# Designing an antibody against SecB

The target is the preprotein translocase subunit SecB from Thermoproteota.

Target sequence: MPNIGFRIDSVRAERYSLEPVPQLNINMNVMFGKPEKKDDNYLLGFVIKIDCTPPVASIDIKGVVMVTPLNKDEAKALEEEFKKGVPYPLLLTIYSYTLPLVSLLSREMGIPPPIQPPQPPQQPKSLDYHV

Starting antibody Fv, with each chain numbered sequentially: VH: EVQLVESGGGLVQPGRSLRLSCTASGFLFTWKNMSWVRQAPGKGLEWVAEIKTVFNNYHTEYAESVKGRFTISRDDSKSIVYLQMNSLRTEDTALYYCTRVDPKIEGPYLTLYLSMDVWGKGTTVTVSS VL: DIQMTQSPSSVSASVGDRVTITCRASQSINSNLNWYQQKPGKAPKLLIYAASKLQSGVPSRFSGSGSGTDFTLTISSLQPEDFASYFCQQSYSNTYTFGGGTKVEME

Co-folded model of the target and the binder:
């Protein structure tokens, strides 16, 4: 299995309102930069943006995912995966890696954390957690 | 090249057990969900089970017709998927295909789409007295 | 489970014909529908994913359309190698289901 490493480069969080709101919708978006290949390694910049409606707070996290193949077969397979776009396993690992930080920041911003990982579009966006 | 090779099929009596194996090669096995689909003689396709990746804690799902009797598992170190079939019935008689379930992310909202993009040739299971 | 109703169950057609196959889901599945081709004695082959996206290596005469509950596979000009069975499959829920299949056979 390829080795997946992470680096957080920037963390920003801001609270815009102290007033309680009766209904709050939280959206977590993950955005990727263009993958950069160096030797057989892949470097992928990412941004996590957590916004809410009404806009009582926001959280922005920037970082880099580093994917390293363990052998030549993995290197070839990684090349094929990145040709298809951003690999879904990287979305899951970014979510898992950043969850403790997001949870802490969300608490301090006075909003519930967006705990649900990206999933097939079989139900509305939700803060519910599945195992 | 990408391949899935099933084995372990055969003739068994009702109530007995079989274990099917599927050996995968040519792709990042640890990054793909894996599934079993069966086809009874002259019939259509019936999904049987799926096992997700380590990134989903190896979560499994089963068709209602096999739940409690069949167990899907995977060995990522060997790139093998297993289907343990217990308490076999005559209606379990089928050609069993191993499939790779490929996740594709599309559009500006990063929508996840799943499809069975690679299939093996299948292994035949016959359950008969 | 989400039921997938596929029609017709069979169609007789000639080379060059336009062939249309339909698939209906028992509830909305958005665009989470796949189409597979199966030739006699062979494993199924993915043709279309996400209702309308053509799988790599699949000829452009195949197209898919629809969203929600009603979906269509179209073969714009039938070729000799297209005589086969075709299956729709939903991947919306965690318990995938296939349509009953449509056999496309030579008239």
């Amino acid at each position: 299995m390829p080795n997946i490493g992470f680096r957080i480069d920037s963390v920003r969080a801001e609270r815009y309102s102290l007033e309680p709101v009766p209904q709050l919708n939280i959206n977590m978006n993950v955005m990727f930069g263009k993958p950069e290949k160096k030797d057989d390694n892949y470097l992928l910049g990412f941004v996590i943006k957590i916004d809410c409606t009404p806009p009582v707070a926001s959280i922005d996290i920037k970082g880099v995912v580093m994917v390293t193949p363990l052998n030549k077969d993995e290197a070839k397979a990684l090349e094929e995966e990145f040709k298809k776009g951003v690999p879904y396993p990287l979305l899951l690992t970014i979510y898992s890696y950043t969850l403790p930080l997001v949870s802490l920041l969300s608490r301090e911003m006075g909003i519930p954390p967006p705990i649900q990982p990206p999933q097939p579009p079989q139900q509305p966006k939700s803060l519910d957690y599945h195992v | 090249e990408v391949q899935l090779v099933e084995s372990g099929g055969g003739l068994v009596q009702p109530g007995r057990s079989l274990r099917l194996s599927c050996t995968a090669s040519g792709f990042l096995f640890t990054w793909k969900n894996m599934s079993w689909v069966r086809q009874a003689p002259g019939k259509g396709l019936e999904w049987v089970a799926e096992i997700k990746t380590v990134f989903n804690n190896y979560h499994t799902e089963y068709a209602e017709s096999v739940k409690g009797r069949f167990t899907i598992s995977r060995d990522d170190s060997k790139s093998i998927v297993y289907l343990q079939m217990n308490s076999l019935r005559t209606e379990d008689t089928a050609l069993y295909y191993c499939t790779r379930v490929d996740p594709k992310i599309e559009g500006p909202y990063l929508t996840l789409y799943l499809s069975m993009d690679v299939w093996g040739k299948g292994t035949t299971v016959t359950v008969s007295s | 489970d989400i039921q997938m109703t596929q029609s017709p169950s069979s169609v007789s057609a000639s080379v060059g014909d336009r062939v249309t196959i339909t698939c209906r889901a028992s509830q909305s599945i958005n665009s989470n529908l796949n189409w597979y081709q199966q030739k006699p004695g062979k494993a199924p082959k993915l043709l279309i994913y996400a209702a309308s996206k053509l799988q790599s290596g699949v000829p452009s005469r195949f197209s898919g359309s629809g969203s929600g509950t009603d979906f269509t596979l179209t073969i714009s000009s039938l070729q000799p190698e297209d005589f086969a069975s075709y299956f729709c499959q939903q991947s919306y829920s965690n318990t995938y289901t296939f349509g009953g299949g449509t056999k496309v056979e030579m008239e």

The structures and binding effects described here are computed predictions, and none has been measured in a laboratory.

## Heavy-chain loops near the target's N-terminus

The first design pairs heavy F55N with light N30R. Heavy Phe55, in CDR-H2, rests against target Met1, Ile4, Pro89 and Leu92, while light Asn30 grazes target Pro121. Is the pair enhancing, neutral or detrimental?

It is predicted to be detrimental, so we keep the starting design. Heavy Asn55 only skims the target, and light Arg30 still just grazes Pro121. The antibody shifts, and heavy Trp31 and Val54 lose target Val67 and Met1, respectively. Removing an aromatic ring from a hydrophobic patch is the likelier cause, though the replacements are not tested separately.

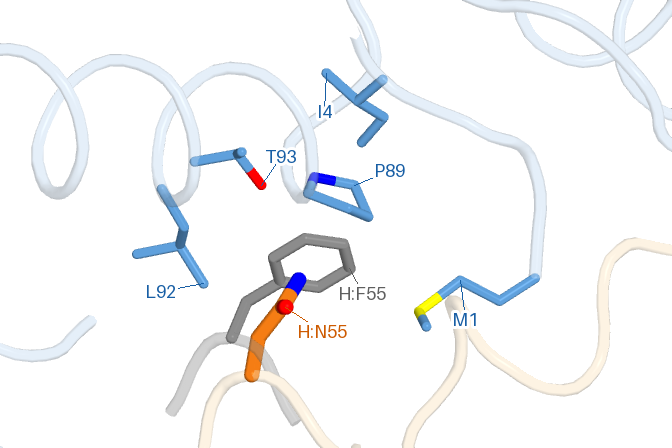
Heavy F55N beside target Met1, Ile4, Pro89 and Leu92, with the old side chain gray, the new one orange and target residues blue. Each close-up shows one of several predicted models, with close polar atoms joined by dashes; the description keeps to bonds found in a majority of the models.

Heavy Leu28, in CDR-H1, lies against target Pro2 and the helix residues Glu74, Ala77 and Leu78. Is heavy L28E a good or bad idea for binding?

A bad idea: predicted binding drops sharply, and no reliable bound arrangement emerges. Glutamate probably gives up nonpolar packing while bringing a negative charge near target Glu74.

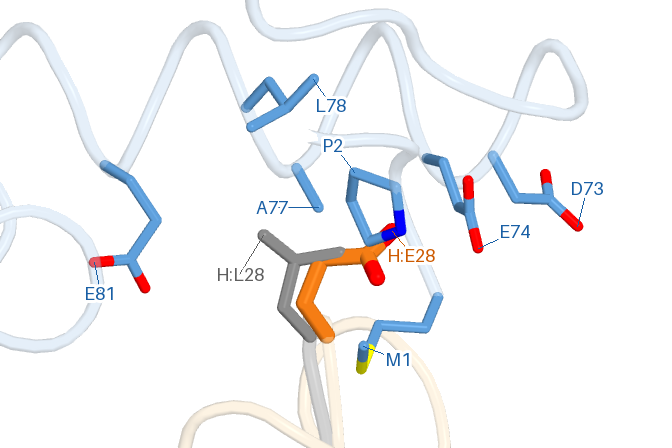
Heavy L28E, laid onto the earlier design's pose, near target Pro2, Glu74, Ala77 and Leu78.

## CDR-H3 and the helix around target Tyr88

Heavy Leu112 contacts target Tyr88 and Pro120. Does heavy L112V improve binding?

No, predicted binding is about the same, and leucine stays. Valine reaches both target residues from a shifted pose, suggesting that a smaller hydrophobic side chain suffices.

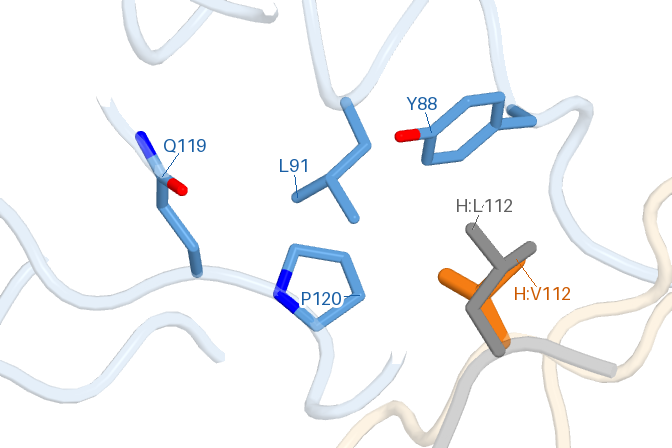
Heavy L112V with target Tyr88, Leu91, Gln119 and Pro120.

Heavy L112N replaces the same leucine, next to target Tyr88 and Pro120. True or false: this design binds less tightly than the best design so far?

True, it is predicted to bind far less tightly, and it cannot be placed on the target with confidence. Asparagine is close to leucine in size and the smaller valine is tolerated, so polarity is the likely problem.

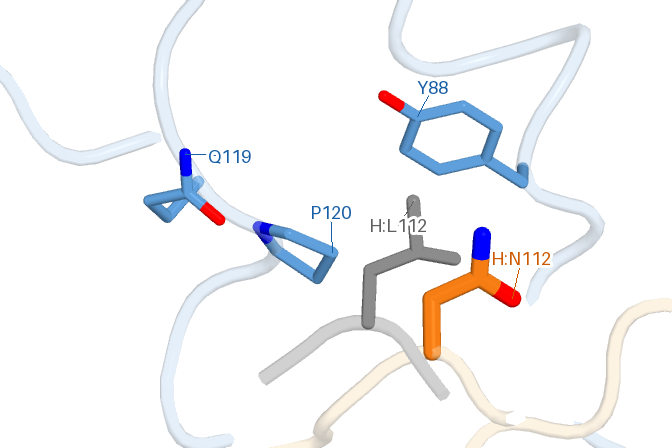
Heavy L112N with target Tyr88, Gln119 and Pro120.

Heavy Pro103 also leans on target Tyr88. If we introduce heavy P103I, should we expect the binder to improve?

Yes, improvement is expected, and this becomes the best design so far. Isoleucine keeps the Tyr88 contact as the antibody repositions: heavy Leu110 now meets target Leu91, while heavy Trp31 leaves target Glu81. The benefit may come from how the loop settles without proline's constraint at this position.

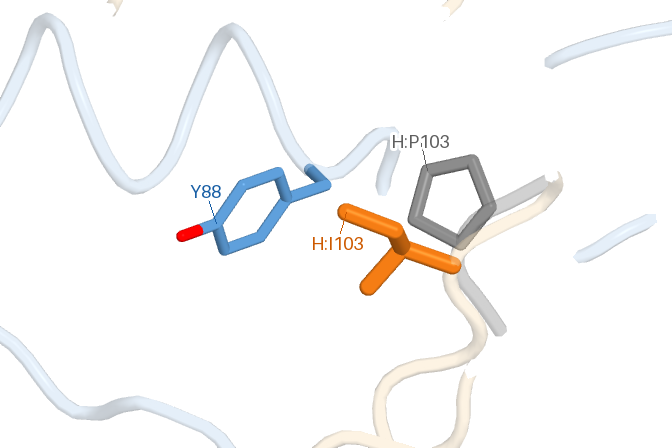
Heavy P103I beside target Tyr88.

In that design, heavy Leu110 touches target Val30 and Leu91. Would you class heavy L110P as enhancing, neutral or detrimental?

The modelled effect is enhancing, and L110P is carried forward with P103I. The proline contacts target Leu91 and Pro118. Nearby, heavy Ile105 gains target Val86, and heavy Pro108 forms a backbone-to-backbone hydrogen bond with target Val30, in a strand. Proline restricts the backbone, and here it may hold the loop in a shape that suits that strand.

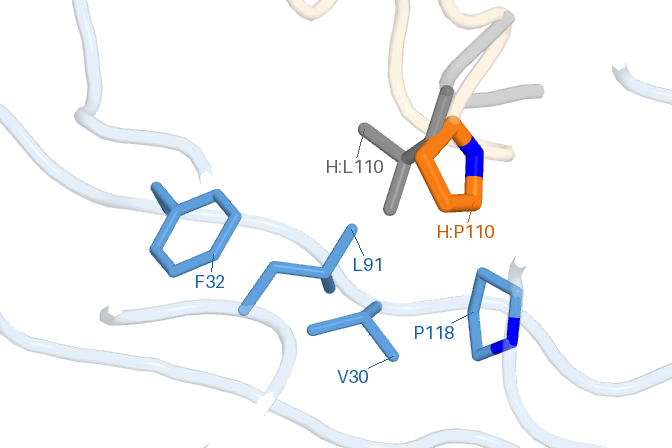
Heavy L110P among target Val30, Phe32, Leu91 and Pro118.

## CDR-H1 and CDR-H2 around target Pro89 and Leu92

Heavy Trp31 nestles among target Pro2, Val67, Leu78, Pro87, Pro89 and Leu90. What about heavy W31F: good idea or bad?

Bad, with a large fall in predicted binding and no dependable pose to inspect. Phenylalanine is still aromatic, but it is probably too small to fill the hydrophobic space that tryptophan occupies.

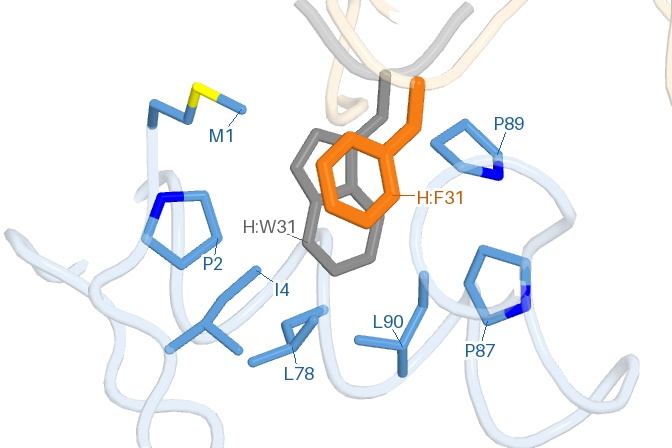
Heavy W31F among target Pro2, Leu78, Pro87, Pro89 and Leu90.

Heavy Thr30 touches target Met1, and heavy Asn56 brushes target Tyr88, Leu92 and Gln119. Does combining heavy T30I and N56W improve binding?

No, the prediction is a large regression. Heavy Ile30 keeps Met1, and Trp56 presses against the target residues that asparagine only brushed. However, heavy Trp31 trades target Val67 for Glu81, heavy Val54 loses target Met1, and heavy Phe55 loses target Ile4. Added bulk may disturb the neighbours' packing, though neither replacement can be blamed alone.

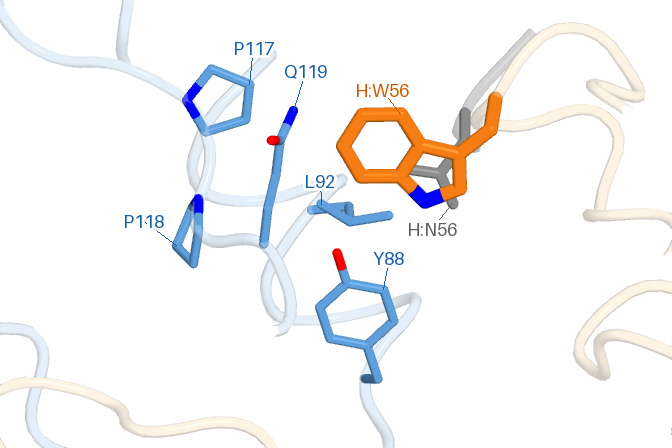
Heavy N56W with target Tyr88, Leu92 and Gln119.

Heavy F55L replaces the ring that now contacts target Met1, Ile4, Pro89, Leu92 and Thr93. True or false: binding is weaker than in the best design so far?

True, computed binding is weaker. Leucine retains only target Met1 and Pro89, which suggests that this position needs the ring's reach as well as its hydrophobicity.

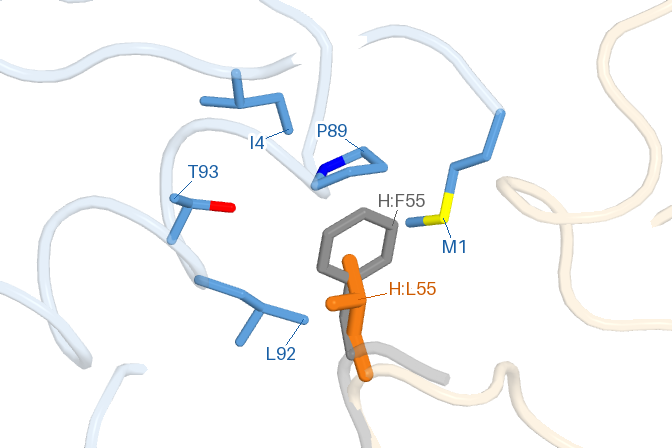
Heavy F55L with target Met1, Ile4, Pro89, Leu92 and Thr93.

Heavy Asn56 lightly touches target Tyr88, Leu92 and Gln119, while heavy Tyr109, in CDR-H3, lies against target Lys125. If we introduce heavy N56E and Y109Q, should we expect a gain?

Yes, a gain is expected, and both join the best design so far. Heavy Glu56 settles against target Leu92, while heavy Gln109 only skims target Met28, Asn29 and Tyr95. Heavy Trp31 gains target Ile4, and heavy Phe55 loses target Thr93. Glutamate's longer side chain may help it reach Leu92, but the credit belongs to the pair.

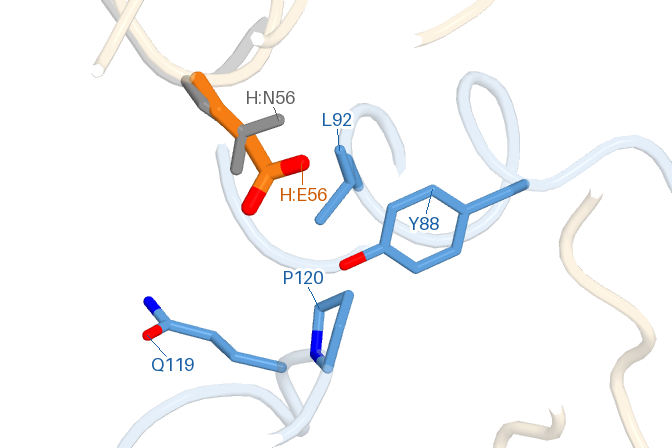
Heavy N56E with target Tyr88, Leu92, Gln119 and Pro120.

Heavy E56Q removes the charge from the side chain now touching target Leu92. Is that enhancing, neutral or detrimental?

It is neutral in the prediction, so glutamate stays. Glutamine keeps the Leu92 contact, and heavy Leu112 picks up target Pro118. The negative charge therefore seems unnecessary.

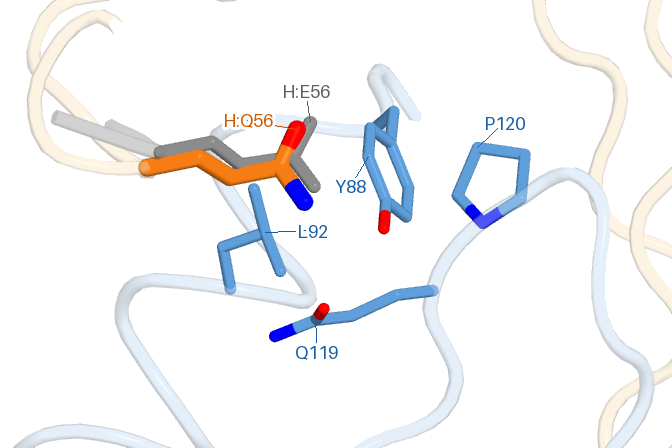
Heavy E56Q with target Tyr88, Leu92, Gln119 and Pro120.

Heavy Glu56 rests on target Leu92, and heavy Arg100 sits near target Lys84, another positive charge. Are heavy E56I and R100W together a good or bad idea?

A bad idea, as modelled binding falls steeply. The pose moves, with heavy Ile56 meeting target Leu127 instead and heavy Trp100 scarcely reaching Lys84. Heavy His59 gains target Pro124, but heavy Trp31 loses target Leu90. Any relief of charge repulsion seems outweighed by the rearrangement, which either replacement could cause.

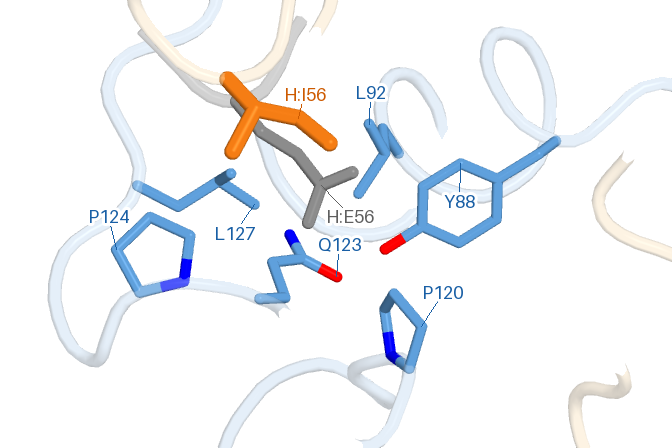
Heavy E56I with target Tyr88, Leu92, Pro124 and Leu127.

## The rim and the hydrophobic core

Heavy Pro108 touches target Asn29 and makes the backbone hydrogen bond to Val30, while light Ser93 grazes target Pro121 and Gln122. Does heavy P108N with light S93V represent an improvement?

No, predicted binding is about level, and neither is kept. The pose shifts, and heavy Asn108 preserves both interactions while adding target Met31. Light Val93 merely brushes target Gln122. A bond between backbones needs no particular side chain, which may explain the tolerance.

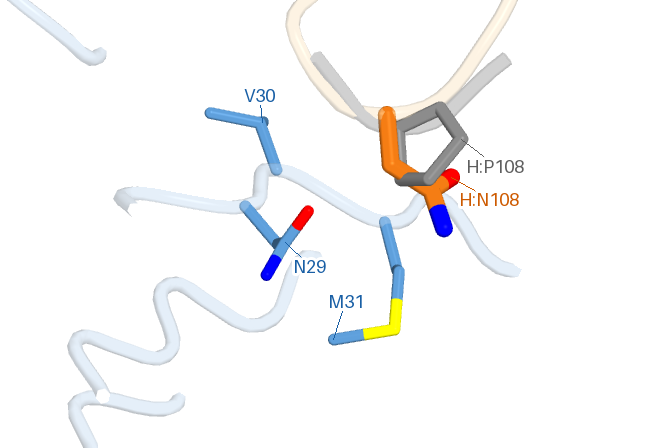
Heavy P108N beside target Asn29, Val30 and Met31.

The next design combines heavy W31F and F55M. Heavy Trp31 contacts target Pro2, Ile4, Val67, Leu78, Pro87, Pro89 and Leu90, and heavy Phe55 covers target Met1, Ile4, Pro89 and Leu92. True or false: this design binds less tightly than the best design so far?

True, it is predicted to bind less tightly. In an altered pose, heavy Phe31 gains target Met1 but loses Val67, Leu78 and Leu90, and heavy Met55 holds only target Met1 and Leu92. The smaller side chains probably underfill the patch. The decline is milder than with W31F alone, but the parent design differs, so this does not show that methionine compensates.

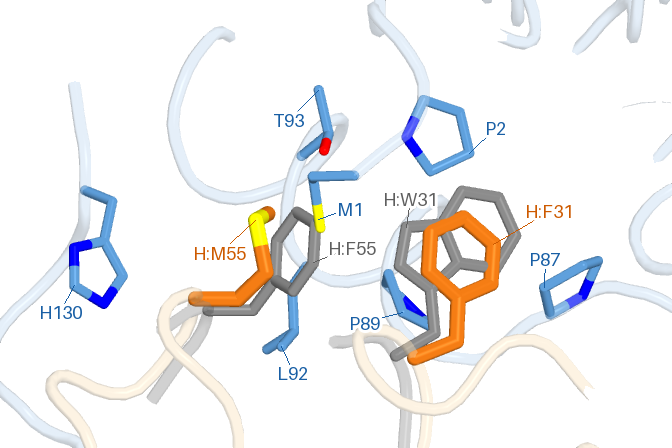
Heavy W31F and F55M with target Met1, Pro2, Pro87, Pro89 and Leu92.

Heavy Leu28 still sits against target Pro2, Glu74, Ala77 and Leu78. If we introduce heavy L28F, should we expect improvement?

No, expect a decline. Phenylalanine keeps those contacts and adds target Glu81, and heavy Phe55 regains target Thr93, but heavy Trp31 loses target Ile4. The contacts do not clearly explain the result, although the larger ring may unsettle the nearby tryptophan.

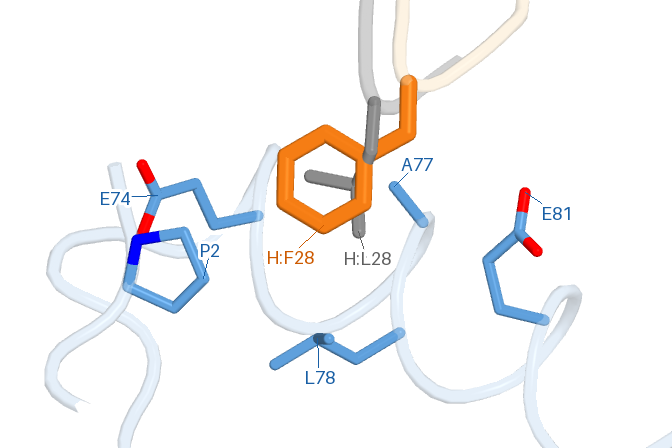
Heavy L28F with target Pro2, Glu74, Ala77, Leu78 and Glu81.

Light Tyr92, in CDR-L3, now makes only glancing contact with target Pro121. Is light Y92S enhancing, neutral or detrimental?

The computed effect is neutral, and tyrosine stays. Serine touches Pro121 just as lightly, so the ring appears to contribute little here.

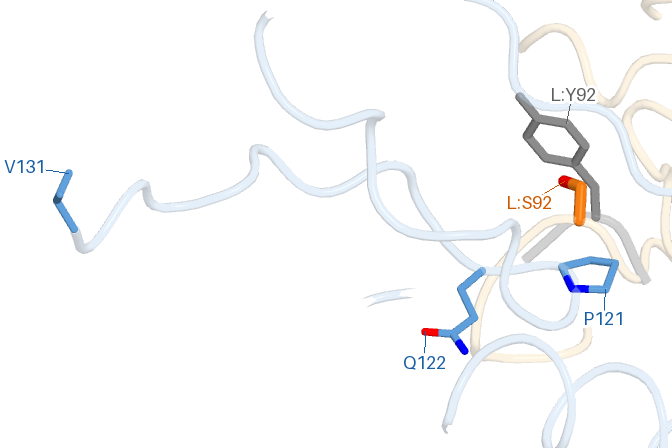
Light Y92S near target Pro121, Gln122 and Val131.

## The interface as a whole

The best design overall carries heavy N56E, P103I, Y109Q and L110P. It is predicted to bind far better than the start, with a confidently modelled interface.

Final sequence: VH: EVQLVESGGGLVQPGRSLRLSCTASGFLFTWKNMSWVRQAPGKGLEWVAEIKTVFENYHTEYAESVKGRFTISRDDSKSIVYLQMNSLRTEDTALYYCTRVDIKIEGPQPTLYLSMDVWGKGTTVTVSS VL: DIQMTQSPSSVSASVGDRVTITCRASQSINSNLNWYQQKPGKAPKLLIYAASKLQSGVPSRFSGSGSGTDFTLTISSLQPEDFASYFCQQSYSNTYTFGGGTKVEME

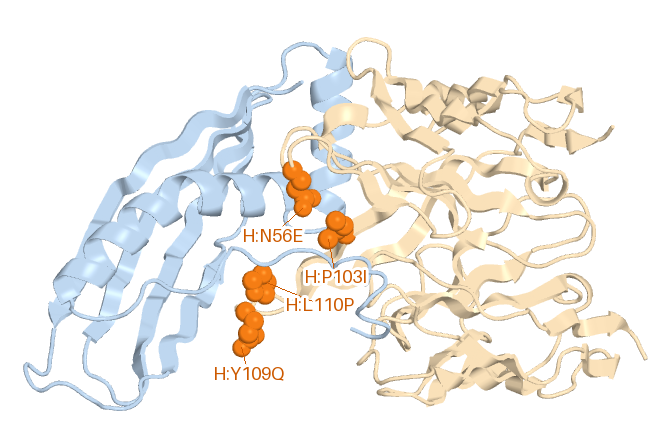
The final complex, with the target pale blue, the binder pale orange and the side chains that differ from the start as orange spheres.

The predictions favor a closely fitted hydrophobic interface, carried mainly by the heavy chain. They prefer tryptophan at heavy 31, among target Val67, Leu78 and Leu90, and phenylalanine at heavy 55, across target Ile4, Pro89 and Leu92. Heavy 28 does best with leucine, while heavy 112 accepts leucine or valine against target Tyr88 and Pro120.

In CDR-H3, they favor isoleucine at 103 and proline at 110, with the backbone of 108 bonded to target Val30. Glutamate and glutamine serve about equally at heavy 56, in designs that also carry heavy Gln109. Light 92 and 93 appear tolerant.

The predictions argue against shrinking the aromatic residues at heavy 31 and 55, placing a negative charge or a ring at heavy 28, and making heavy 112 polar. Bulky hydrophobic residues at heavy 56 also deserve caution, though they appear only in paired replacements. Above all, avoid adding contacts at the expense of the packing around heavy Trp31 and Phe55.